Side-chain replacements in a minibinder against an ABC-type transport auxiliary lipoprotein

The target was an ABC-type transport auxiliary lipoprotein component domain-containing protein from Rhodobacterales, possibly one domain of it: MTYRTTLLALTLSLLAACGGGTIERYAVPASSQTADLPRISSRYGSIELREVSLPSYASSEEIAKRGETGAITSESSLLWADQPSRGMTLELARLLGLMTRAQVAAEPWPFLDRAAALVDIRVEQMLADADGTFRLSGQYYVAPDSGVGGRSGLFDLSAPIVGEGASAIAAARGQVVRSLAEEIARRGLR

The starting design was a helical minibinder of 65 residues: MLERMRRDLRELAAKGDRREYRKLKRELRRYEADLASGEYSPRAERHPDVYRAKVEMLGEAIAEM

Computed backbone of the complex, before any changes:
Amino acid sequence: MTYRTTLLALTLSLLAACGGGTIERYAVPASSQTADLPRISSRYGSIELREVSLPSYASSEEIAKRGETGAITSESSLLWADQPSRGMTLELARLLGLMTRAQVAAEPWPFLDRAAALVDIRVEQMLADADGTFRLSGQYYVAPDSGVGGRSGLFDLSAPIVGEGASAIAAARGQVVRSLAEEIARRGLR
Amino acid sequence: MLERMRRDLRELAAKGDRREYRKLKRELRRYEADLASGEYSPRAERHPDVYRAKVEMLGEAIAEM
Repeated sequence: MTYRTTLLALTLSLLAACGGGTIERYAVPASSQTADLPRISSRYGSIELREVSLPSYASSEEIAKRGETGAITSESSLLWADQPSRGMTLELARLLGLMTRAQVAAEPWPFLDRAAALVDIRVEQMLADADGTFRLSGQYYVAPDSGVGGRSGLFDLSAPIVGEGASAIAAARGQVVRSLAEEIARRGLR
Repeated sequence: MLERMRRDLRELAAKGDRREYRKLKRELRRYEADLASGEYSPRAERHPDVYRAKVEMLGEAIAEM
């Protein structure tokens, strides 16, 4: 009787010890990202946004960091709320739509009439850098449905990571994505 | 997306407007060309199922006008 009670208590203790923690995921704060957006005239009334292309190290839900030695690392405990390619694509579509008043949607194009332009964004760097900034660099392309008058540009954007933890990193990502939308609107769509 | 588009096309077909008929035929031809060319339509290449569905819905709506 006594050893059965001890064995049961030990088994229950082992089950309790296996109890897990929570997985925390961090979203970009929408309200601060969309506050006081400029209005930028677009040459195109409708815009299809291709899903943003990310480098391999930045394509998972894990937040990528670059250390002082140049090594890029991530942790399974520091996660975006969504796959970053999908999340950034939806953020950019919203921001471009709000800035330009054009009909902007992520691929596949959900309307019958084809979009007047296709926007393609190819990110080369997306990480929290050792200097305390979140960095976003790459190339964008604007391809009109007409087949003529396409544009492209390079971007190398950053925002300070203000505060601590993954929520500060997510806020900084929100700022660079806002800056990217403005860059594309001003240089690619106007 | 497809469900709303089907509803909108049925409403257009019910009206029988000649301008809309010509517009729908033009759009159908564009999507058919995209599917056939593949190489020159990266949108159709990435989403062939969506483009095939649009061709089907356009054909159905045109046939009902």

The site consisted mostly of loops. Its center was the target stretch from E107 to A115, where the nonpolar run P108, W109, P110, F111 and L112 was followed by the charged D113 and R114. Target R50, E51 and D145 lay in loops nearby, and E48, A117, L118 and A143 in strands. The binder met this surface with three helices and the loop between its second and third.

All structures and changes in binding described here were computed, and none was checked by measurement. Each variant was made from the best design so far, called the parent, and compared with it.

The first variant combined E27L in helix 2 with M57L and L58I in helix 3, and its predicted binding was much stronger. Binder E27 had placed a negative charge close to target D113, whereas leucine packed against target L112, D113 and R114. Exchanging a repulsion for nonpolar contact was a plausible source of the gain, although the replacements were not tested separately. Position 58 touched target L112 before and after, and position 57 made no lasting contact in either form. Binder R43 also gained a hydrogen bond to the backbone of target A115. This variant became the parent.

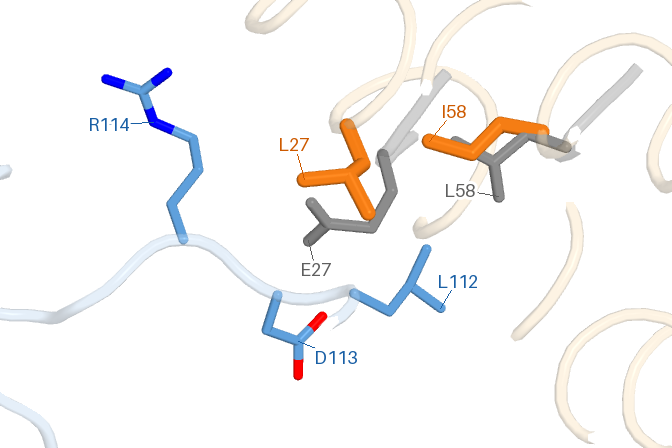
E27L and L58I beside target L112, D113 and R114, with old side chains in gray, new ones in orange and target residues in blue. Only one of the repeated predictions is pictured each time, with dashes for its possible hydrogen bonds; a bond that most other predictions lack is treated as absent in the text.

M1L at the binder's N-terminus, together with R43V in the loop after helix 2, ranked lower. Either residue at position 1 rested on target P110. The long, positive side chain of R43 had formed salt bridges with target E48 and D145 and a hydrogen bond to the A115 backbone. Valine could do none of this and lay instead against target R50, E107 and P108, while binder E45 lost its salt bridge to R50. The missing polar contacts were the likelier cause, and the parent was kept.

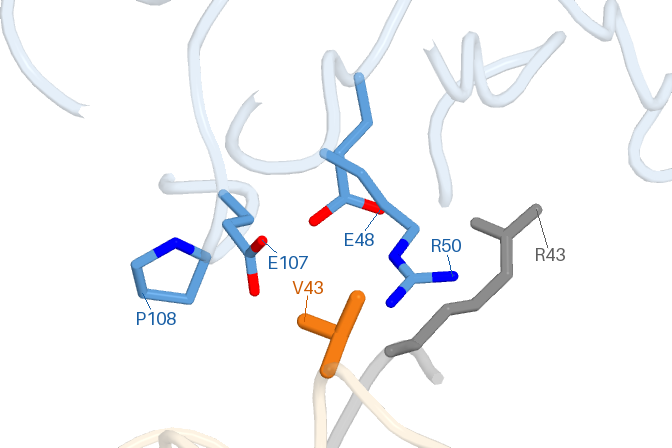
R43V near target E48, R50, E107 and P108, with the old binder superimposed on the new pose.

D8Q, in helix 1, was computed to be favorable. The aspartate had made no consistent contact, while the longer, neutral glutamine reached target L112 and packed against it. An uncharged side chain probably sat more comfortably beside that leucine. The gain came even though binder K23 lost its salt bridge to target D113, and Q8 was carried forward.

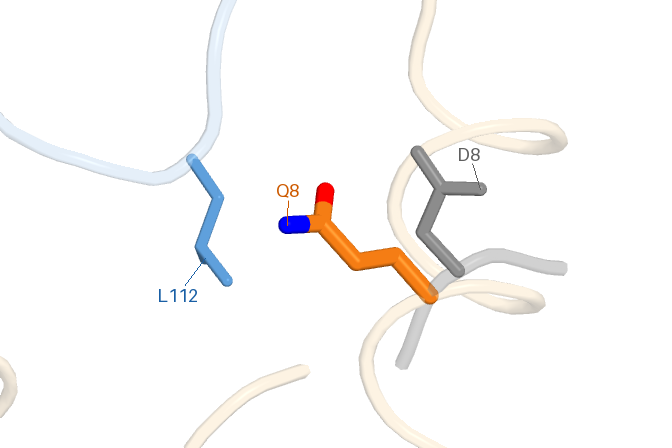
D8Q beside target L112.

Predicted binding was weaker with L27D in helix 2. The leucine had packed against target L112 and R114. Aspartate kept only the R114 contact and put a negative charge near target D113, as the original glutamate had. The return of the salt bridge from binder K23 to D113 did not compensate. This single replacement supported the inference that position 27 was better nonpolar than acidic, and leucine stayed.

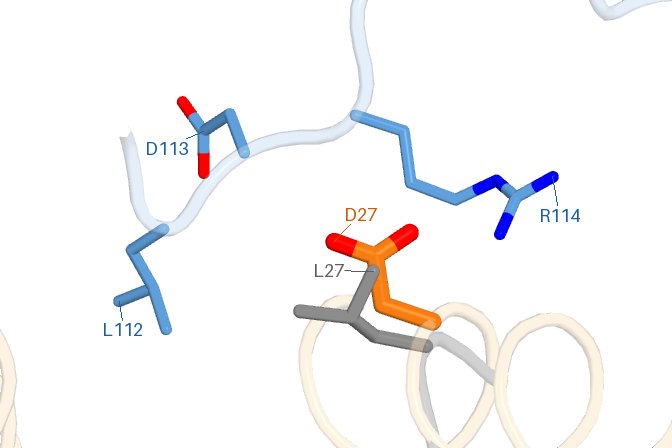
L27D with target L112, D113 and R114.

A variant with L9M in helix 1 and R30Q in helix 2 ranked much lower. Methionine touched target L112 as the leucine had, although binder M5 and Q8 lost their contacts with it. Binder R30, despite lying near the like charge of target R114, had formed a salt bridge with target D145 and a hydrogen bond to its backbone. Glutamine retained only the packing on R114. Either the loss at D145 or the disturbance around L112 could have been responsible, and neither replacement was kept.

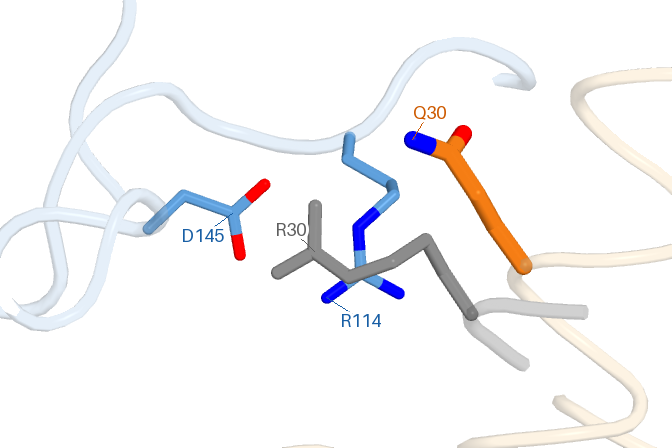
R30Q with target R114 and D145.

D17L, in the binder loop between helices 1 and 2, was predicted to be very harmful. The aspartate had no regular contact with the target, yet the variant could not be placed on the target with confidence. Interface contacts did not explain this. Aspartate often stabilizes turns and helix ends, so an effect on the binder's own shape was one possibility. D17 was retained.

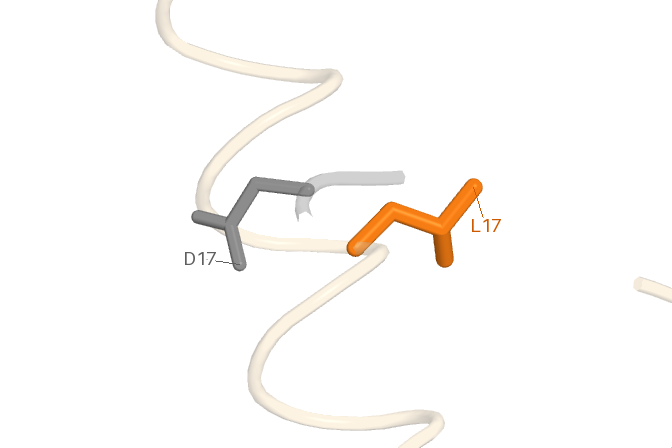
D17L with the variant superimposed on the parent's pose, where no target residue is close enough to be drawn.

M5I, in helix 1, was predicted to be helpful. Both side chains packed against target F111 and L112, so no new partner accounted for the gain. Isoleucine is branched and less flexible than methionine, and it may have fitted this nonpolar patch with less loss of freedom. The variant became the new parent.

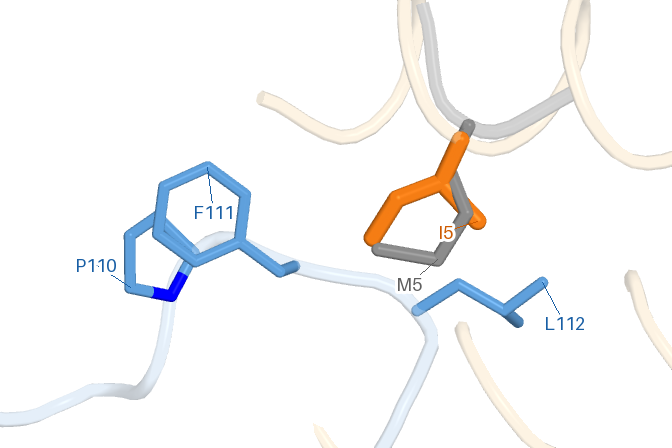
M5I with target P110, F111 and L112.

H47N, in the loop before helix 3, was computed to be strongly unfavorable. The binder's histidine had made a hydrogen bond to target E107 and packed against E107 and P108. With asparagine, no reliable pose emerged, so the new contacts could not be described. Asparagine can form hydrogen bonds but is shorter and has no ring, which suggested that polarity alone was insufficient here. The parent stood.

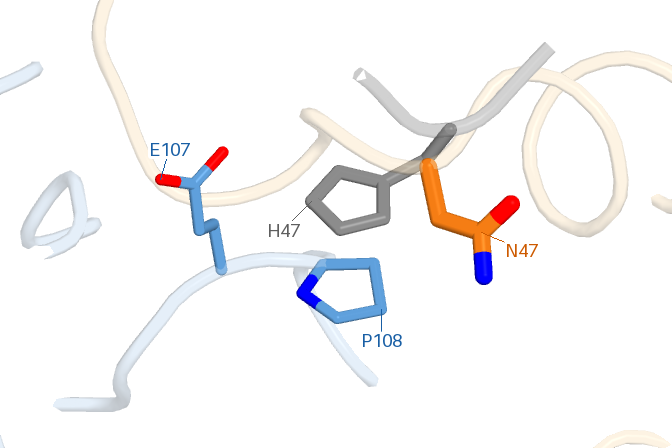
H47N near target E107 and P108, with the variant superimposed on the parent's pose.

Predicted binding was much weaker when L9M in helix 1 was combined with the loop replacements P42E and H47W. Position 9 still touched target L112, and tryptophan reproduced the histidine's contacts with target E107 and P108. Binder P42 had packed against target R50 and L118. Glutamate gave up that packing for a salt bridge with R50, but binder E45 lost its own bridge to the same arginine. The loss of proline's rigidity or the bulk of tryptophan may have strained the loop, though no single cause was isolated. All three were discarded.

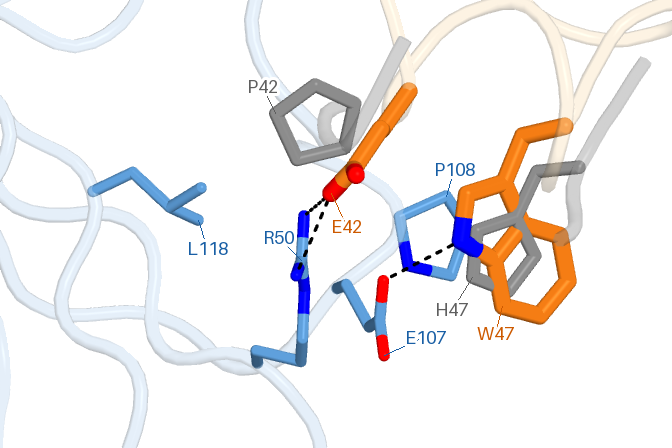
H47W and P42E with target R50, E107, P108 and L118.

D34W, in helix 2, ranked lower. The aspartate had formed a salt bridge with target R114, and tryptophan merely packed against it. Along the same helix, binder L27 lost contact with R114, and binder R30 lost its salt bridge and hydrogen bond to target D145. The large ring apparently both removed a useful charge pair and unsettled its neighbors, so D34 remained.

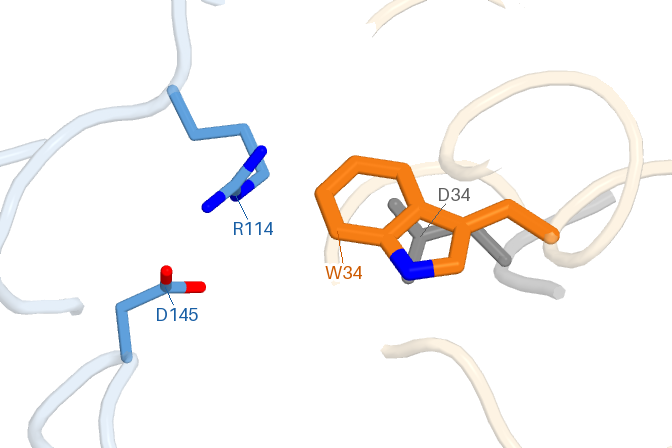
D34W with target R114 and D145.

The pairing of L27F in helix 2 with E45Q in the following loop was computed to be unfavorable. Phenylalanine still touched target L112, but contacted D113 in place of R114, and binder R30 lost its hydrogen bond to the backbone of target D145. At position 45, the salt bridge to target R50 became a hydrogen bond from a neutral amide. A poorer fit of the ring and the lost charge pair were both plausible reasons, and the parent was unchanged.

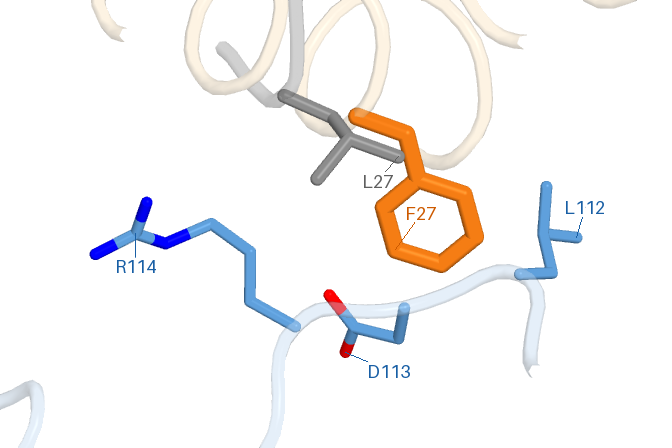
L27F with target L112, D113 and R114.

R30F in helix 2, made with R46L in the loop, was predicted to be very harmful. Like glutamine before it, phenylalanine at position 30 packed against target R114 but lost the bonds to D145. Leucine at 46 only grazed target R50 and E107, where arginine had formed a salt bridge with E107. Each binder arginine had been close to a target arginine, so relieving those repulsions seemed not to repay the loss of their acidic partners. Both arginines were kept.

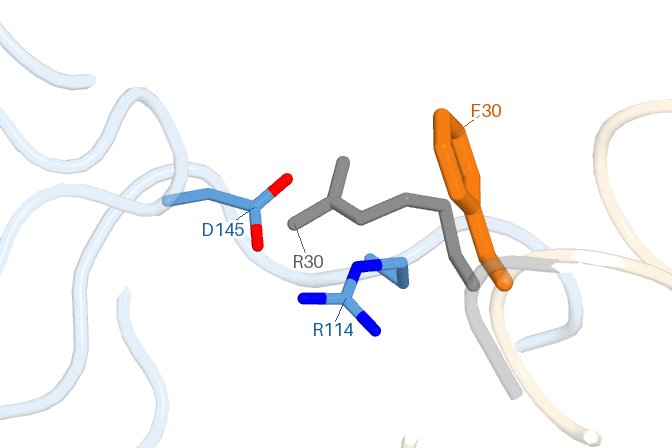
R30F with target R114 and D145.

With I5F and L12D, both in helix 1, predicted binding was stronger. Phenylalanine kept the packing on target F111 and L112, and its backbone formed a hydrogen bond with that of target P110. Binder L12 had scarcely reached target L112, whereas aspartate packed against it, though close to the like charge of D113. Binder R4 and Q8 gained contact with F111, and Q8 made a hydrogen bond to the L112 backbone. Some contacts were lost, including binder M1 on P110 and the hydrogen bond from binder K54 to the F111 backbone. Helix 1 appeared to settle more closely on the target loop, but neither replacement could be credited alone. Both were carried forward.

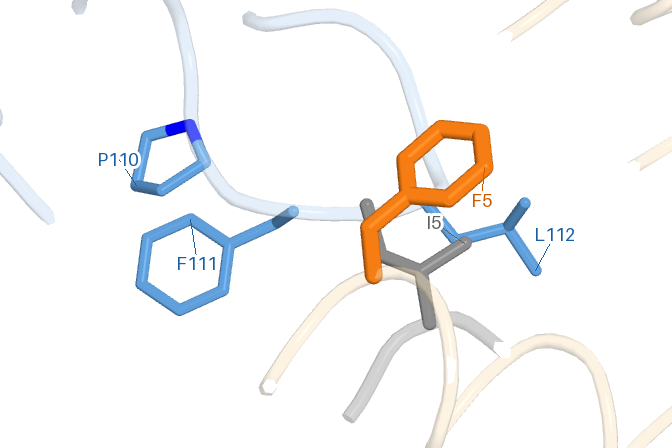
I5F with target P110, F111 and L112.

A variant carrying D34F in helix 2 and E45D and H47L in the loop ranked far lower. In the parent, these positions had supplied salt bridges to target R114 and R50 and a hydrogen bond to target E107, respectively. The variant's placement was too uncertain to assign contacts. Phenylalanine and leucine could not have made those polar interactions, and aspartate had less reach than glutamate, but their shares in the result were unknown. None was adopted.

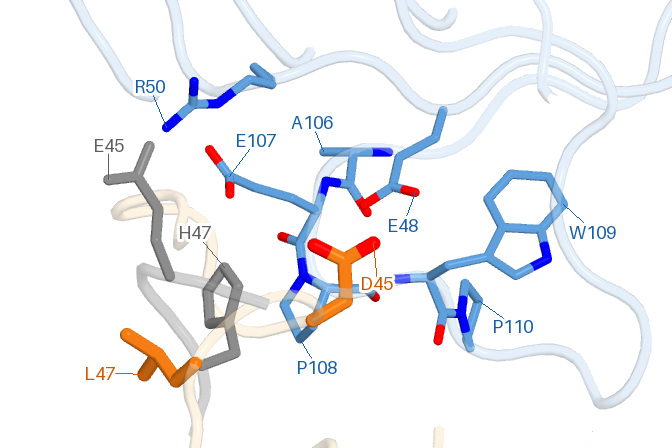
H47L and E45D near target E48, R50 and the stretch from A106 to P110, with the variant superimposed on the parent's pose.

F5M in helix 1 with R43Y in the loop was computed to be strongly unfavorable. Methionine packed against target P110, F111 and L112, but the backbone hydrogen bond to P110 disappeared, as did the contacts of binder Q8 with F111 and L112. Tyrosine packed against target R114 and gave up the arginine's interactions with E48, D145, A115 and L118. Both helix 1 and the loop had thus lost contacts, and either could have contributed. The parent was retained.

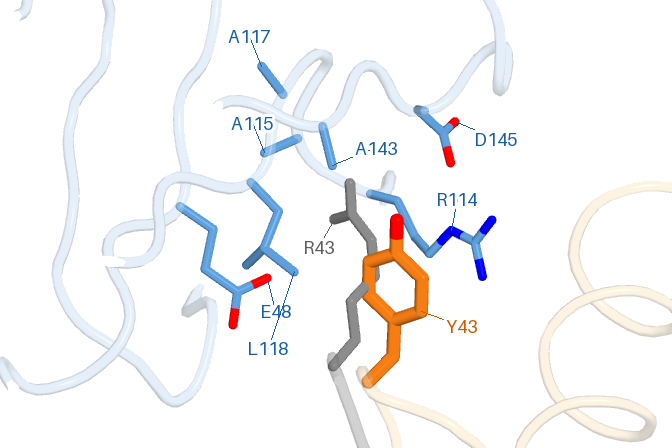
R43Y with target E48, R114, A115, L118 and D145.

The best design overall differed from the start by M5F, D8Q, L12D, E27L, M57L and L58I. It ranked far higher than the starting design, and its interface was predicted with confidence.

Its sequence was: MLERFRRQLREDAAKGDRREYRKLKRLLRRYEADLASGEYSPRAERHPDVYRAKVELIGEAIAEM

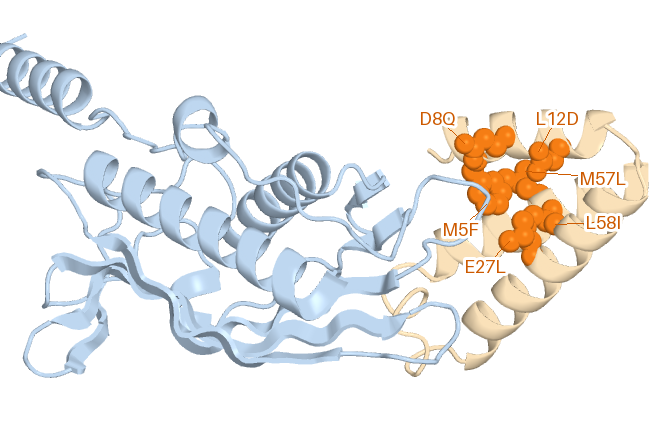
The final complex, with the target in pale blue, the binder in pale orange and side chains that differ from the start as orange spheres.

The predictions favored a binder that covered target F111 and L112 with mostly uncharged side chains. That meant isoleucine or, alongside D12, phenylalanine at binder position 5, glutamine at 8 and leucine at 27, with L9 and I58 also packing on L112. Hydrogen bonds from binder F5, Q8, Y31 and K54 to the backbone of the target loop accompanied this packing.

Around that patch, the predictions favored complementary polar groups: binder D34 for target R114, R30 for D145, R43 for E48 and D145, E45 for R50, and R46 and H47 for E107. The evidence was most direct for D34 and H47, since the others were replaced only in combinations. The changes to avoid, on these calculations, were an acid at position 27 (although the best design accommodated D12 near the same target D113), the exchange of these polar residues for hydrophobic ones, asparagine at 47, and leucine at 17, even though that position lay away from the interface.